# An antibody Fv against a winged helix-turn-helix domain-containing protein

Target: MHALARRDDPITSHQAAEEVEASGRAASQRQICLLEVWKNPGQTAAEIAAATGLERHVPSRRLPELRKARLVKSGPVRRCTVTGNPSMTWLPMRSEEVSA

Starting Fv, with heavy (HC) and light (LC) chains each numbered sequentially and target residues cited below without a prefix: VH: EVQLVESGGGLIQPGGSLRLSCAASGLTISDHHMSWVRQAPGKGLEWVSVIFKQGVAGYADSVKGRFTISRDNSKNTLYLQMNSLRAEDTAVYYCARLFDYRGSWGQGTLVTVSS VL: DIQMTQSPSSLSASVGDRVTITCQASQDVGNYLNWYQQKPGKAPKLLIYDASNLKTGVPSRFSGSGSGTDFTFTISSLQPEDIATYYCQQNQTSEITFGQGTRLEIK

Predicted structure:
Amino acid sequence: MHALARRDDPITSHQAAEEVEASGRAASQRQICLLEVWKNPGQTAAEIAAATGLERHVPSRRLPELRKARLVKSGPVRRCTVTGNPSMTWLPMRSEEVSA
Amino acid sequence: EVQLVESGGGLIQPGGSLRLSCAASGLTISDHHMSWVRQAPGKGLEWVSVIFKQGVAGYADSVKGRFTISRDNSKNTLYLQMNSLRAEDTAVYYCARLFDYRGSWGQGTLVTVSS
Amino acid sequence: DIQMTQSPSSLSASVGDRVTITCQASQDVGNYLNWYQQKPGKAPKLLIYDASNLKTGVPSRFSGSGSGTDFTFTISSLQPEDIATYYCQQNQTSEITFGQGTRLEIK
């Protein structure tokens, strides 16, 4: 058996760079969503996408992440003006609301 | 005691730049949503900008693209970088907590933009 | 933007009078409505937060009420030190707006 030393596959280096770029995009998208929730509370994810110019389904992924971080909360369900469907609305987490 | 102390105001010509500072004591700037509010002489209060504790910034349309809010957490200081100043930017500038029941305001710093 | 319209723009009253100032929002702000007092040359001072809550250390002659779009600020018995301009302010949205102010004078 020969233990020919193989160099690391260039694909592994490209995968790492792609993951860094994707995490940077997600962080930027979360900031855009958070500001929009504060600017216009009570929108659906699709309405936030329309208002911010984000791709239609991006806020659907980012807003739950912001809720997990306790930066936004879910609001009442109502009909979305973009889709016509009942959808969750999104509200900012205000500092007074986190006190017991 | 919470104190907010603004500085950096003065007389500047149109098109000039200034940076305002708001030094805080008795609170940690990064734990709060912090705002700049201005008041032209003899006029009402006008919101200018906010930086949320998460670091996201928002601006009034009248200053968007010319003003930048920021903070330096190691100095516990809020900033407003003002570029491309116009006569209508003449005002007393306050730093304030507008989303907090404690309602802290500084005493303000005067910016005068005049030929 | 949510416009805040105060009434009246100015008023004159005697010591001991009950003073009422109103504020109307152009859209529903819930109870996210604050009242400020500003004396000449001074920063605004928060008196009432969230429509009706008296800030600690503010005299009990000051009160606030209302929700949604219509809000009222009251001084139950006007004192000489209450000469000031009063502002309402909504913080429902990040684009904060203030009323135009009400200048209060003593006769």
């Amino acid at each position: 058996m020969h233990a020919l030393a193989r160099r690391d596959d260039p694909i592994t280096s490209h995968q790492a760079a792609e993951e860094v770029e994707a995490s940077g995009r997600a962080a930027s998208q979360r900031q855009i969503c958070l500001l929009e929730v504060w600017k216009n509370p009570g929108q659906t994810a699709a309405e936030i996408a329309a208002a911010t110019g984000l791709e239609r389904h991006v806020p659907s992924r980012r807003l739950p992440e912001l809720r997990k971080a306790r930066l936004v909360k879910s609001g009442p369900v109502r009909r979305c003006t973009v889709t016509g469907n009942p959808s969750m609305t999104w509200l900012p987490m205000r500092s007074e609301e986190v006190s017991a | 005691e919470v104190q907010l102390v603004e500085s950096g105001g003065g007389l500047i010509q149109p098109g000039g730049s200034l940076r305002l500072s708001c030094a805080a004591s008795g609170l940690t700037i990064s734990d709060h949503h912090m705002s700049w509010v201005r008041q032209a002489p003899g006029k009402g209060l006008e919101w200018v900008s906010v930086i949320f504790k998460q670091g996201v910034a928002g601006y009034a349309d009248s200053v968007k693209g010319r003003f930048t809010i920021s903070r330096d957490n190691s100095k516990n200081t809020l900033y407003l970088q003002m570029n491309s100043l116009r006569a209508e930017d003449t005002a007393v500038y306050y730093c304030a907590r507008l989303f907090d029941y404690r309602g802290s305001w500084g005493q303000g710093t005067l910016v005068t933009v005049s030929s | 933007d949510i416009q805040m319209t105060q009434s009246p723009s100015s008023l004159s009253a005697s010591v001991g009078d009950r003073v009422t100032i109103t504020c109307q929002a152009s859209q529903d702000v819930g109870n996210y409505l604050n009242w400020y007092q500003q004396k000449p040359g001074k920063a605004p001072k928060l008196l009432i937060y969230d429509a009706s809550n008296l800030k600690t250390g503010v005299p009990s002659r000051f009160s606030g009420s209302g929700s949604g779009t219509d809000f009222t600020f009251t001084i139950s018995s006007l004192q000489p030190e209450d000469i000031a301009t009063y502002y309402c302010q909504q913080n429902q949205t990040s684009e904060i707006t203030f009323g135009q102010g009400t200048r209060l004078e003593i006769k």

All structures and binding outcomes here were computed by a model, and none was measured at the bench.

## Around E96 and the W38 helix

The first variant, HC D100N, ranked worse than the starting design, which served as the baseline. The CDR-H3 aspartate had only grazed E96, and the asparagine made no consistent contact. Removing a negative charge beside a glutamate might have been expected to help, so the contacts leave this result unexplained.

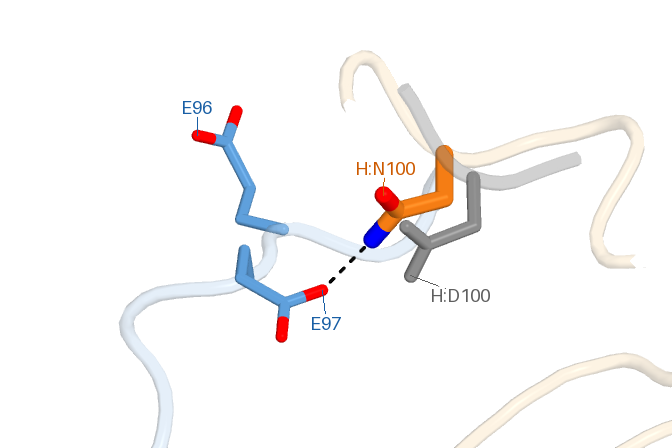
HC D100N near E96 and E97, with the old side chain in gray, the new one in orange and target residues in blue. Here and below, any dashes link polar atoms that lie close in one sampled model; only those that persist from model to model count as bonds in the text.

With HC G58L, predicted affinity fell sharply, and the model could no longer place the Fv reliably. The CDR-H2 glycine had sat at the edge of L35. Leucine may have crowded that helix or strained the binder's backbone, but without a dependable structure the cause stayed uncertain.

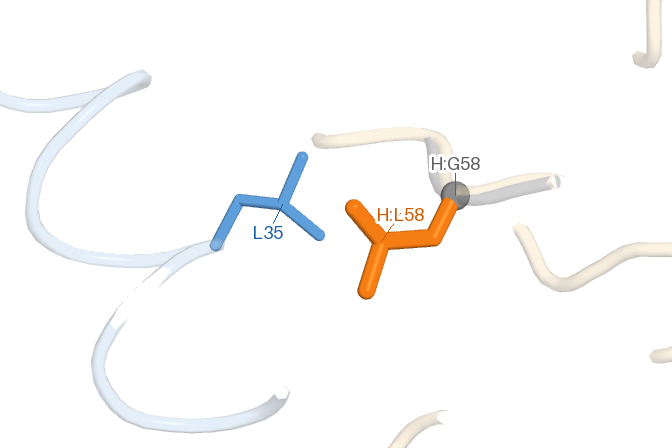
HC G58L beside L35, overlaid on the baseline pose.

LC S94V was predicted to bind far worse. The CDR-L3 serine had rested against W38 and shared a main-chain hydrogen bond with it, whereas the valine variant had no well-defined binding mode. Valine can make the same backbone bond, so perhaps the starting interface was too fragile to absorb a small change of shape.

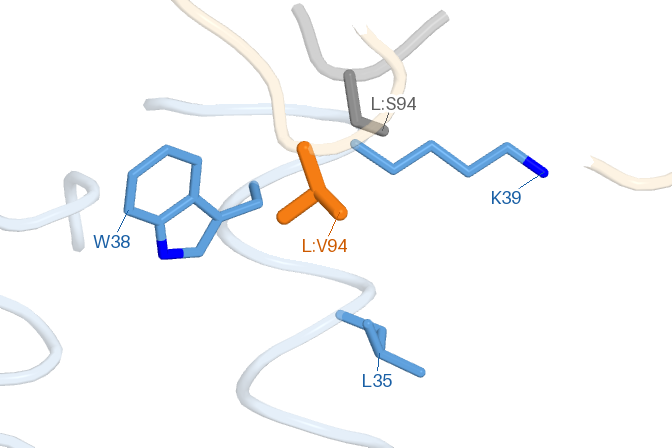
LC S94V with L35, W38 and K39.

Next door, LC T93I came out far behind in the prediction. The threonine had lightly brushed W38, K39 and P41, and with isoleucine the docking became uncertain. Its hydroxyl or small size may have mattered more to the loop than those faint contacts suggested.

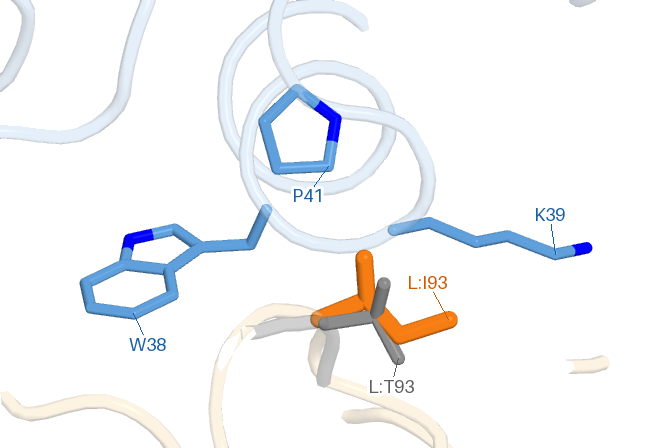
LC T93I near W38, K39 and P41, overlaid on the baseline pose.

The combination of HC V56G, HC Y101W and LC T93R ranked far worse and gave no trustworthy complex. Glycine removed a side chain that had lain against Q31 and L35. Tryptophan added bulk where HC Y101 had skimmed E96, and arginine put a positive charge near K39. Any of these could have been responsible.

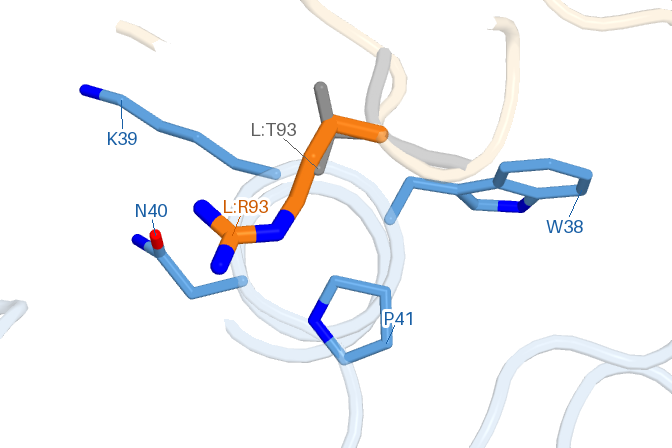
LC T93R with W38, K39, N40 and P41, overlaid on the baseline pose.

HC V56L, HC F99Y and LC Y32F together lowered predicted affinity steeply, again leaving the orientation unresolved. Although chemically conservative, each altered a contact residue: HC V56 against Q31 and L35, HC F99 against W38, and LC Y32, which leaned on R94 and hydrogen-bonded to E97. Phenylalanine lacks the hydroxyl for that bond, but its share of the loss could not be separated.

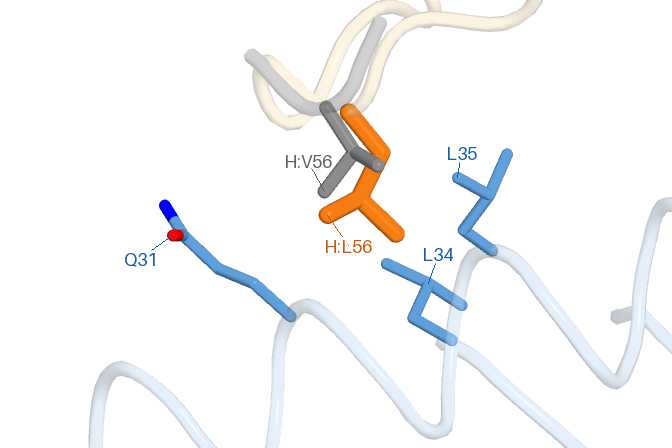
HC V56L beside Q31, L34 and L35, overlaid on the baseline pose.

## CDR-L3 and the R94 loop

LC N91H was predicted to bind worse. The asparagine had hydrogen-bonded to R94 through both backbone and side chain, and histidine kept only the backbone interaction. LC Q92 picked up a hydrogen bond to R94, apparently without compensating. The ring may have fitted beside the arginine less comfortably than the amide.

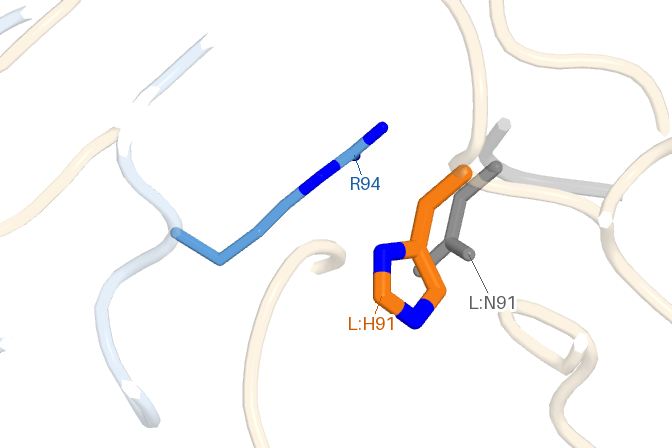
LC N91H next to R94.

LC Q92D ranked far worse. The glutamine had been in marginal contact with W38, P41 and R94, and the aspartate variant did not settle into a credible arrangement. A carboxylate near an arginine looks attractive, but this short, charged side chain was probably a poor match for the nonpolar surface of P41.

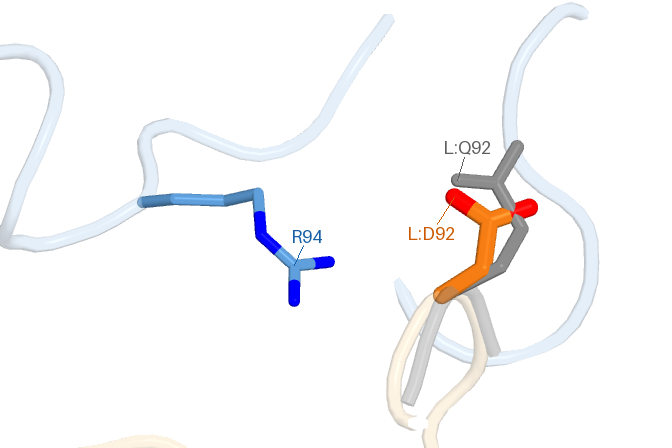
LC Q92D near R94, overlaid on the baseline pose.

At the same position, LC Q92Y raised predicted affinity greatly and became the new baseline. In place of the glutamine's glancing contacts, the tyrosine lay against P41 while its backbone hydrogen-bonded to R94. Aromatic rings pair well with the face of a proline, and that fit probably helped anchor CDR-L3.

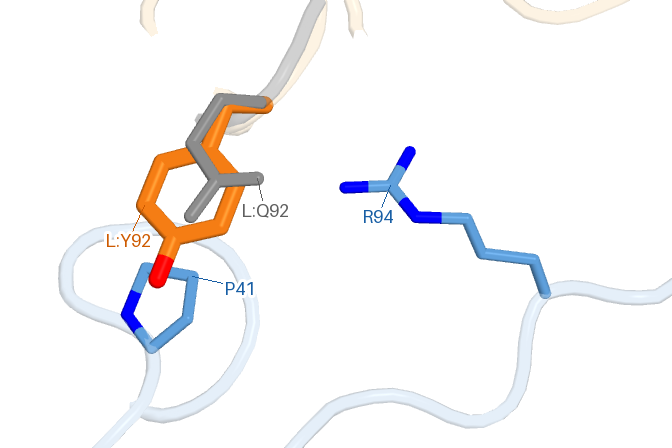
LC Q92Y with P41 and R94.

Adding HC Y101R, LC N91R and LC I96V gave a variant that came out ahead in the prediction, and all three were carried into the baseline. HC R101 reached E96, which the tyrosine had not engaged in the preceding design. LC R91 kept the backbone bond to R94 and formed a salt bridge with E96, although it also brought its positive charge near R94. LC position 96 stayed off the interface. Surrounding a glutamate with arginines was a plausible source of the gain, but none of these mutations was tested alone.

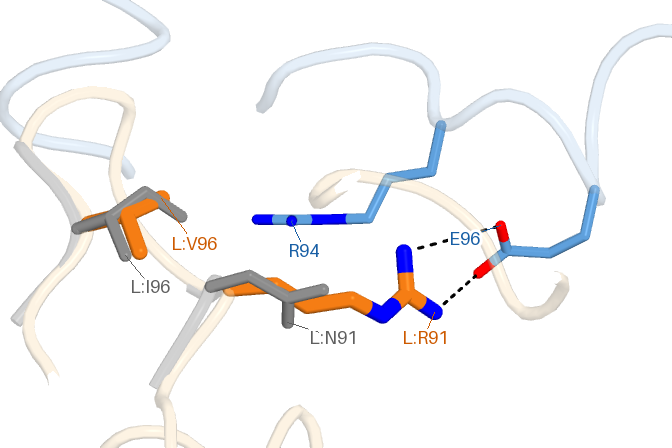
LC N91R and LC I96V, shown with R94 and E96.

## The face formed by L35, W38 and K39

HC L98I, LC S94V and LC E95P left predicted affinity about the same, and the baseline was kept. HC position 98 made no lasting contact with either side chain. LC V94 preserved both the backbone bond and the contact with W38, so valine could be accommodated in this background. Proline gave up the packing and salt bridge between LC E95 and K39. Meanwhile, LC T93 settled against P41, and the framework residue HC K64 no longer lay near the similarly charged K39. These changes may have offset one another.

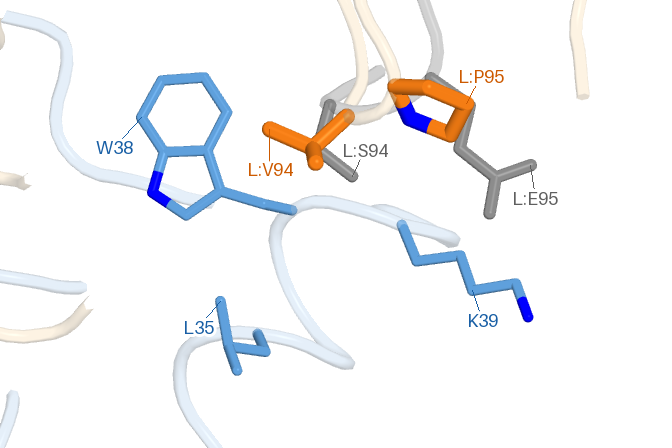
LC S94V and LC E95P with L35, W38 and K39.

The variant carrying HC K53Y, HC G58Y and HC F99Q was predicted to bind far worse. HC Y53 traded a faint contact with V98 for equally faint ones with R70 and L71. HC Y58 lay along L35 and K39 and hydrogen-bonded to the L35 backbone, showing that a large residue could be modelled there. HC H33 closed on W38, HC D100 bonded to S95, and HC K64 moved away from K39.

However, glutamine lost the contact HC F99 had made with W38, HC Q54 left L71, and the salt bridge from LC E95 to K39 broke. The new contacts seemed to come at the expense of the established fit, though no single mutation could be blamed.

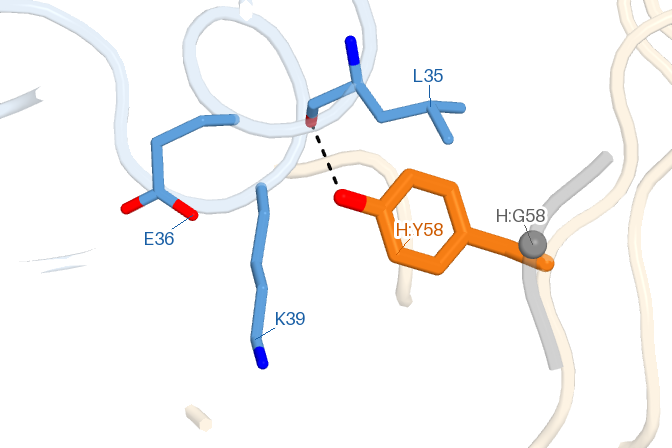
HC G58Y with L35, E36 and K39.

On its own, HC F99Y ranked about level with the baseline and was not adopted. The tyrosine only brushed W38 and E96, whereas phenylalanine had sat firmly against W38, but HC F52 gained contact with L35. The extra hydroxyl appeared tolerable here, with the hydrophobic contacts redistributing around it.

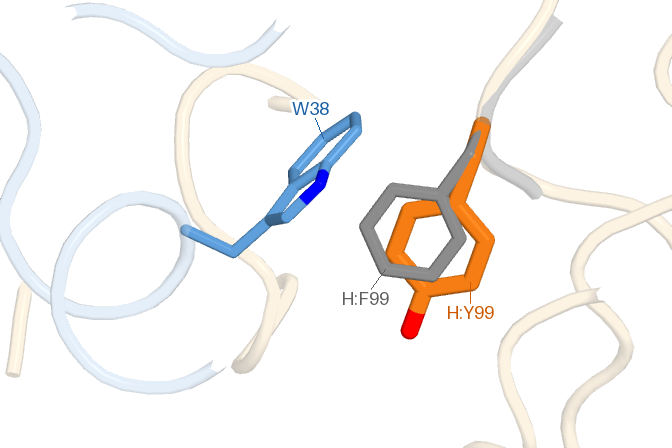
HC F99Y beside W38.

## The flanks, from R94 to Q31

Predicted affinity dropped steeply with LC Y32N. The CDR-L1 tyrosine had lain against R94, and the shorter asparagine scarcely reached it. The earlier hydrogen bond to E97 was already absent from this baseline, so the loss most likely reflected the missing ring, which offers an arginine a broad surface and possible cation–π attraction.

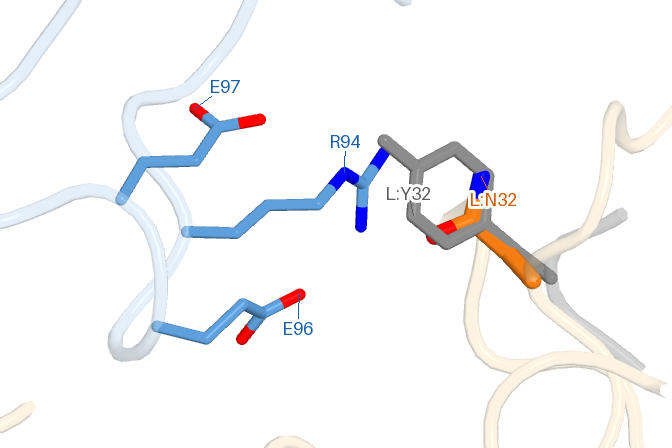
LC Y32N with R94, E96 and E97.

HC V56P, HC A57T and LC S94V together ranked worse. Proline held on to Q31 but lost L35, which HC T57 merely skimmed, as the alanine had. LC V94 kept its backbone bond and contact with W38 and also reached K39. Reduced coverage of L35 was one possible cause, but the contacts did not single out a mutation.

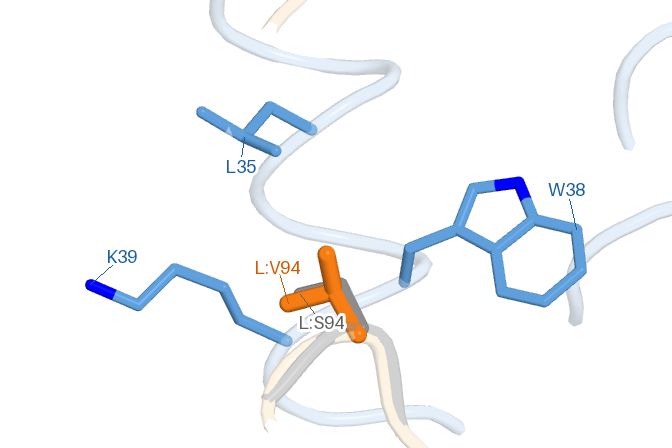
LC S94V alongside L35, W38 and K39.

HC H33L, LC R91N and LC S94W came out far behind in the prediction. The CDR-H1 leucine met W38 more closely than the histidine had, HC F52 gained L35, and HC K64 drew away from K39. LC W94 spread across L35, W38 and K39 and hydrogen-bonded to the L35 backbone, but lost the main-chain bond to W38. Restoring LC N91 recovered a side-chain bond to R94 and surrendered the salt bridge to E96. The extra hydrophobic contact apparently could not replace those specific polar interactions.

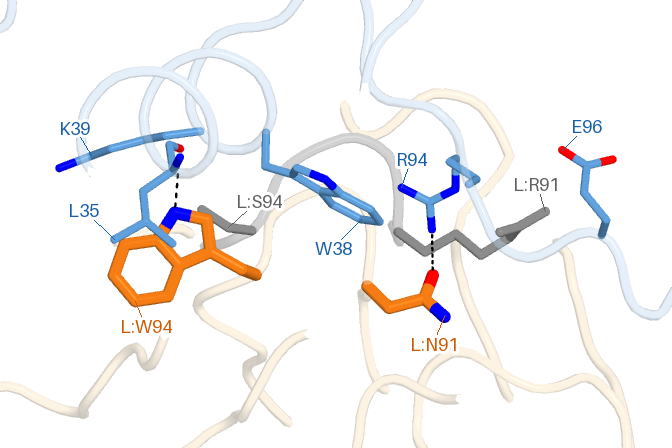
LC S94W and LC R91N with L35, W38, K39, R94 and E96.

With HC F52L, HC D100S and LC Y92I, the Fv was predicted to bind far worse. HC L52 still met W38, and HC S100 exchanged the aspartate's slight contact with S95 for a hydrogen bond to E97. LC I92 retained the backbone bond to R94 but no longer covered P41. New contacts from HC H33 to W38, HC K53 to S95 and LC T93 to P41 did not rescue the variant. This fitted a preference for an aromatic ring at LC position 92, although the HC mutations may also have contributed.

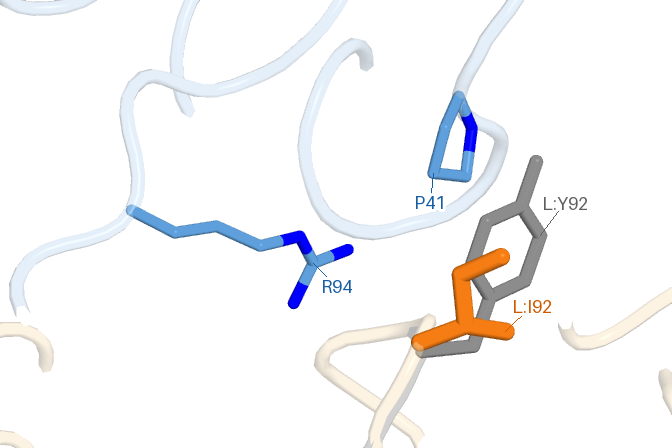
LC Y92I with P41 and R94.

Taken alone, HC V56P left the ranking essentially unchanged, and the baseline stood. Proline again kept Q31 and released L35, but this time HC F52 took up contact with L35. Proline by itself was therefore unlikely to explain the earlier decline alongside HC A57T and LC S94V.

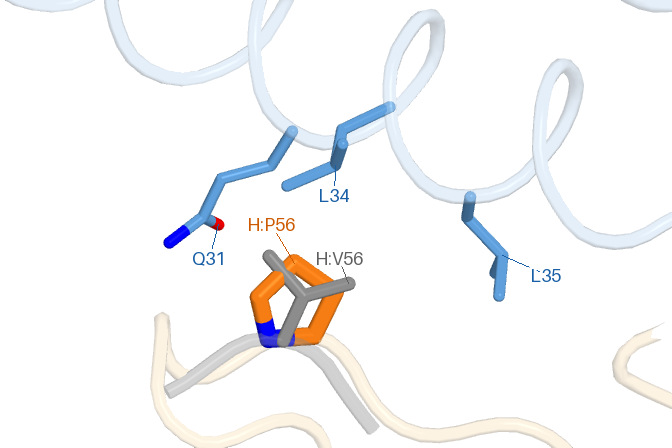
HC V56P beside Q31, L34 and L35.

## What this target wants from a binder

The best design carried HC Y101R, LC N91R, LC Q92Y and LC I96V. It ranked far better than the start, and its interface was modelled with confidence.

Final sequence: VH: EVQLVESGGGLIQPGGSLRLSCAASGLTISDHHMSWVRQAPGKGLEWVSVIFKQGVAGYADSVKGRFTISRDNSKNTLYLQMNSLRAEDTAVYYCARLFDRRGSWGQGTLVTVSS VL: DIQMTQSPSSLSASVGDRVTITCQASQDVGNYLNWYQQKPGKAPKLLIYDASNLKTGVPSRFSGSGSGTDFTFTISSLQPEDIATYYCQQRYTSEVTFGQGTRLEIK

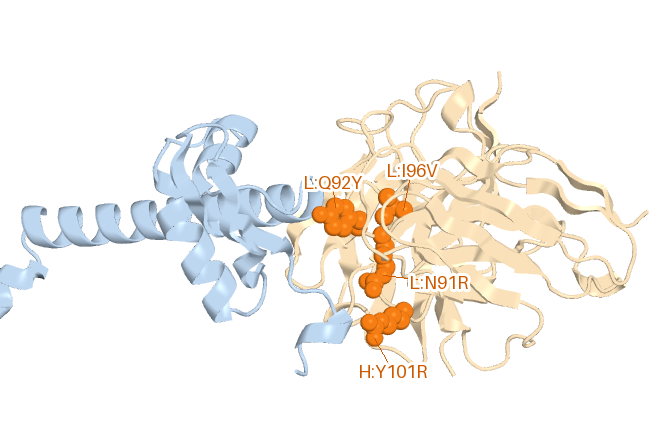
The whole final complex, with the target in pale blue, the binder in pale orange and side chains that differ from the start as orange spheres.

The predictions favored aromatic rings against the target's loops, with LC Y92 on P41 and LC Y32 on R94, each supported by a single-mutation variant. Positive side chains near E96, from LC R91 and HC R101, were favored as part of a combination.

On the helix, the preferred design surrounded W38 with HC F52, HC F99 and a small LC S94 that maintained the backbone hydrogen bond. HC Q54 covered L34 and L71, and HC V56 covered Q31 and L35. Tyrosine at HC 99 and proline at HC 56 were each tolerated. LC E95 paired with K39, although that salt bridge was dispensable in one combination.

The predictions argued against small polar replacements for the LC tyrosines and against histidine at LC 91. Larger residues at HC 58 and LC 93 appeared only in variants that ranked far worse, and valine at LC 94 never featured in a gain. New contacts generally failed to raise predicted affinity when they came with a weaker hold on W38, P41 or E96.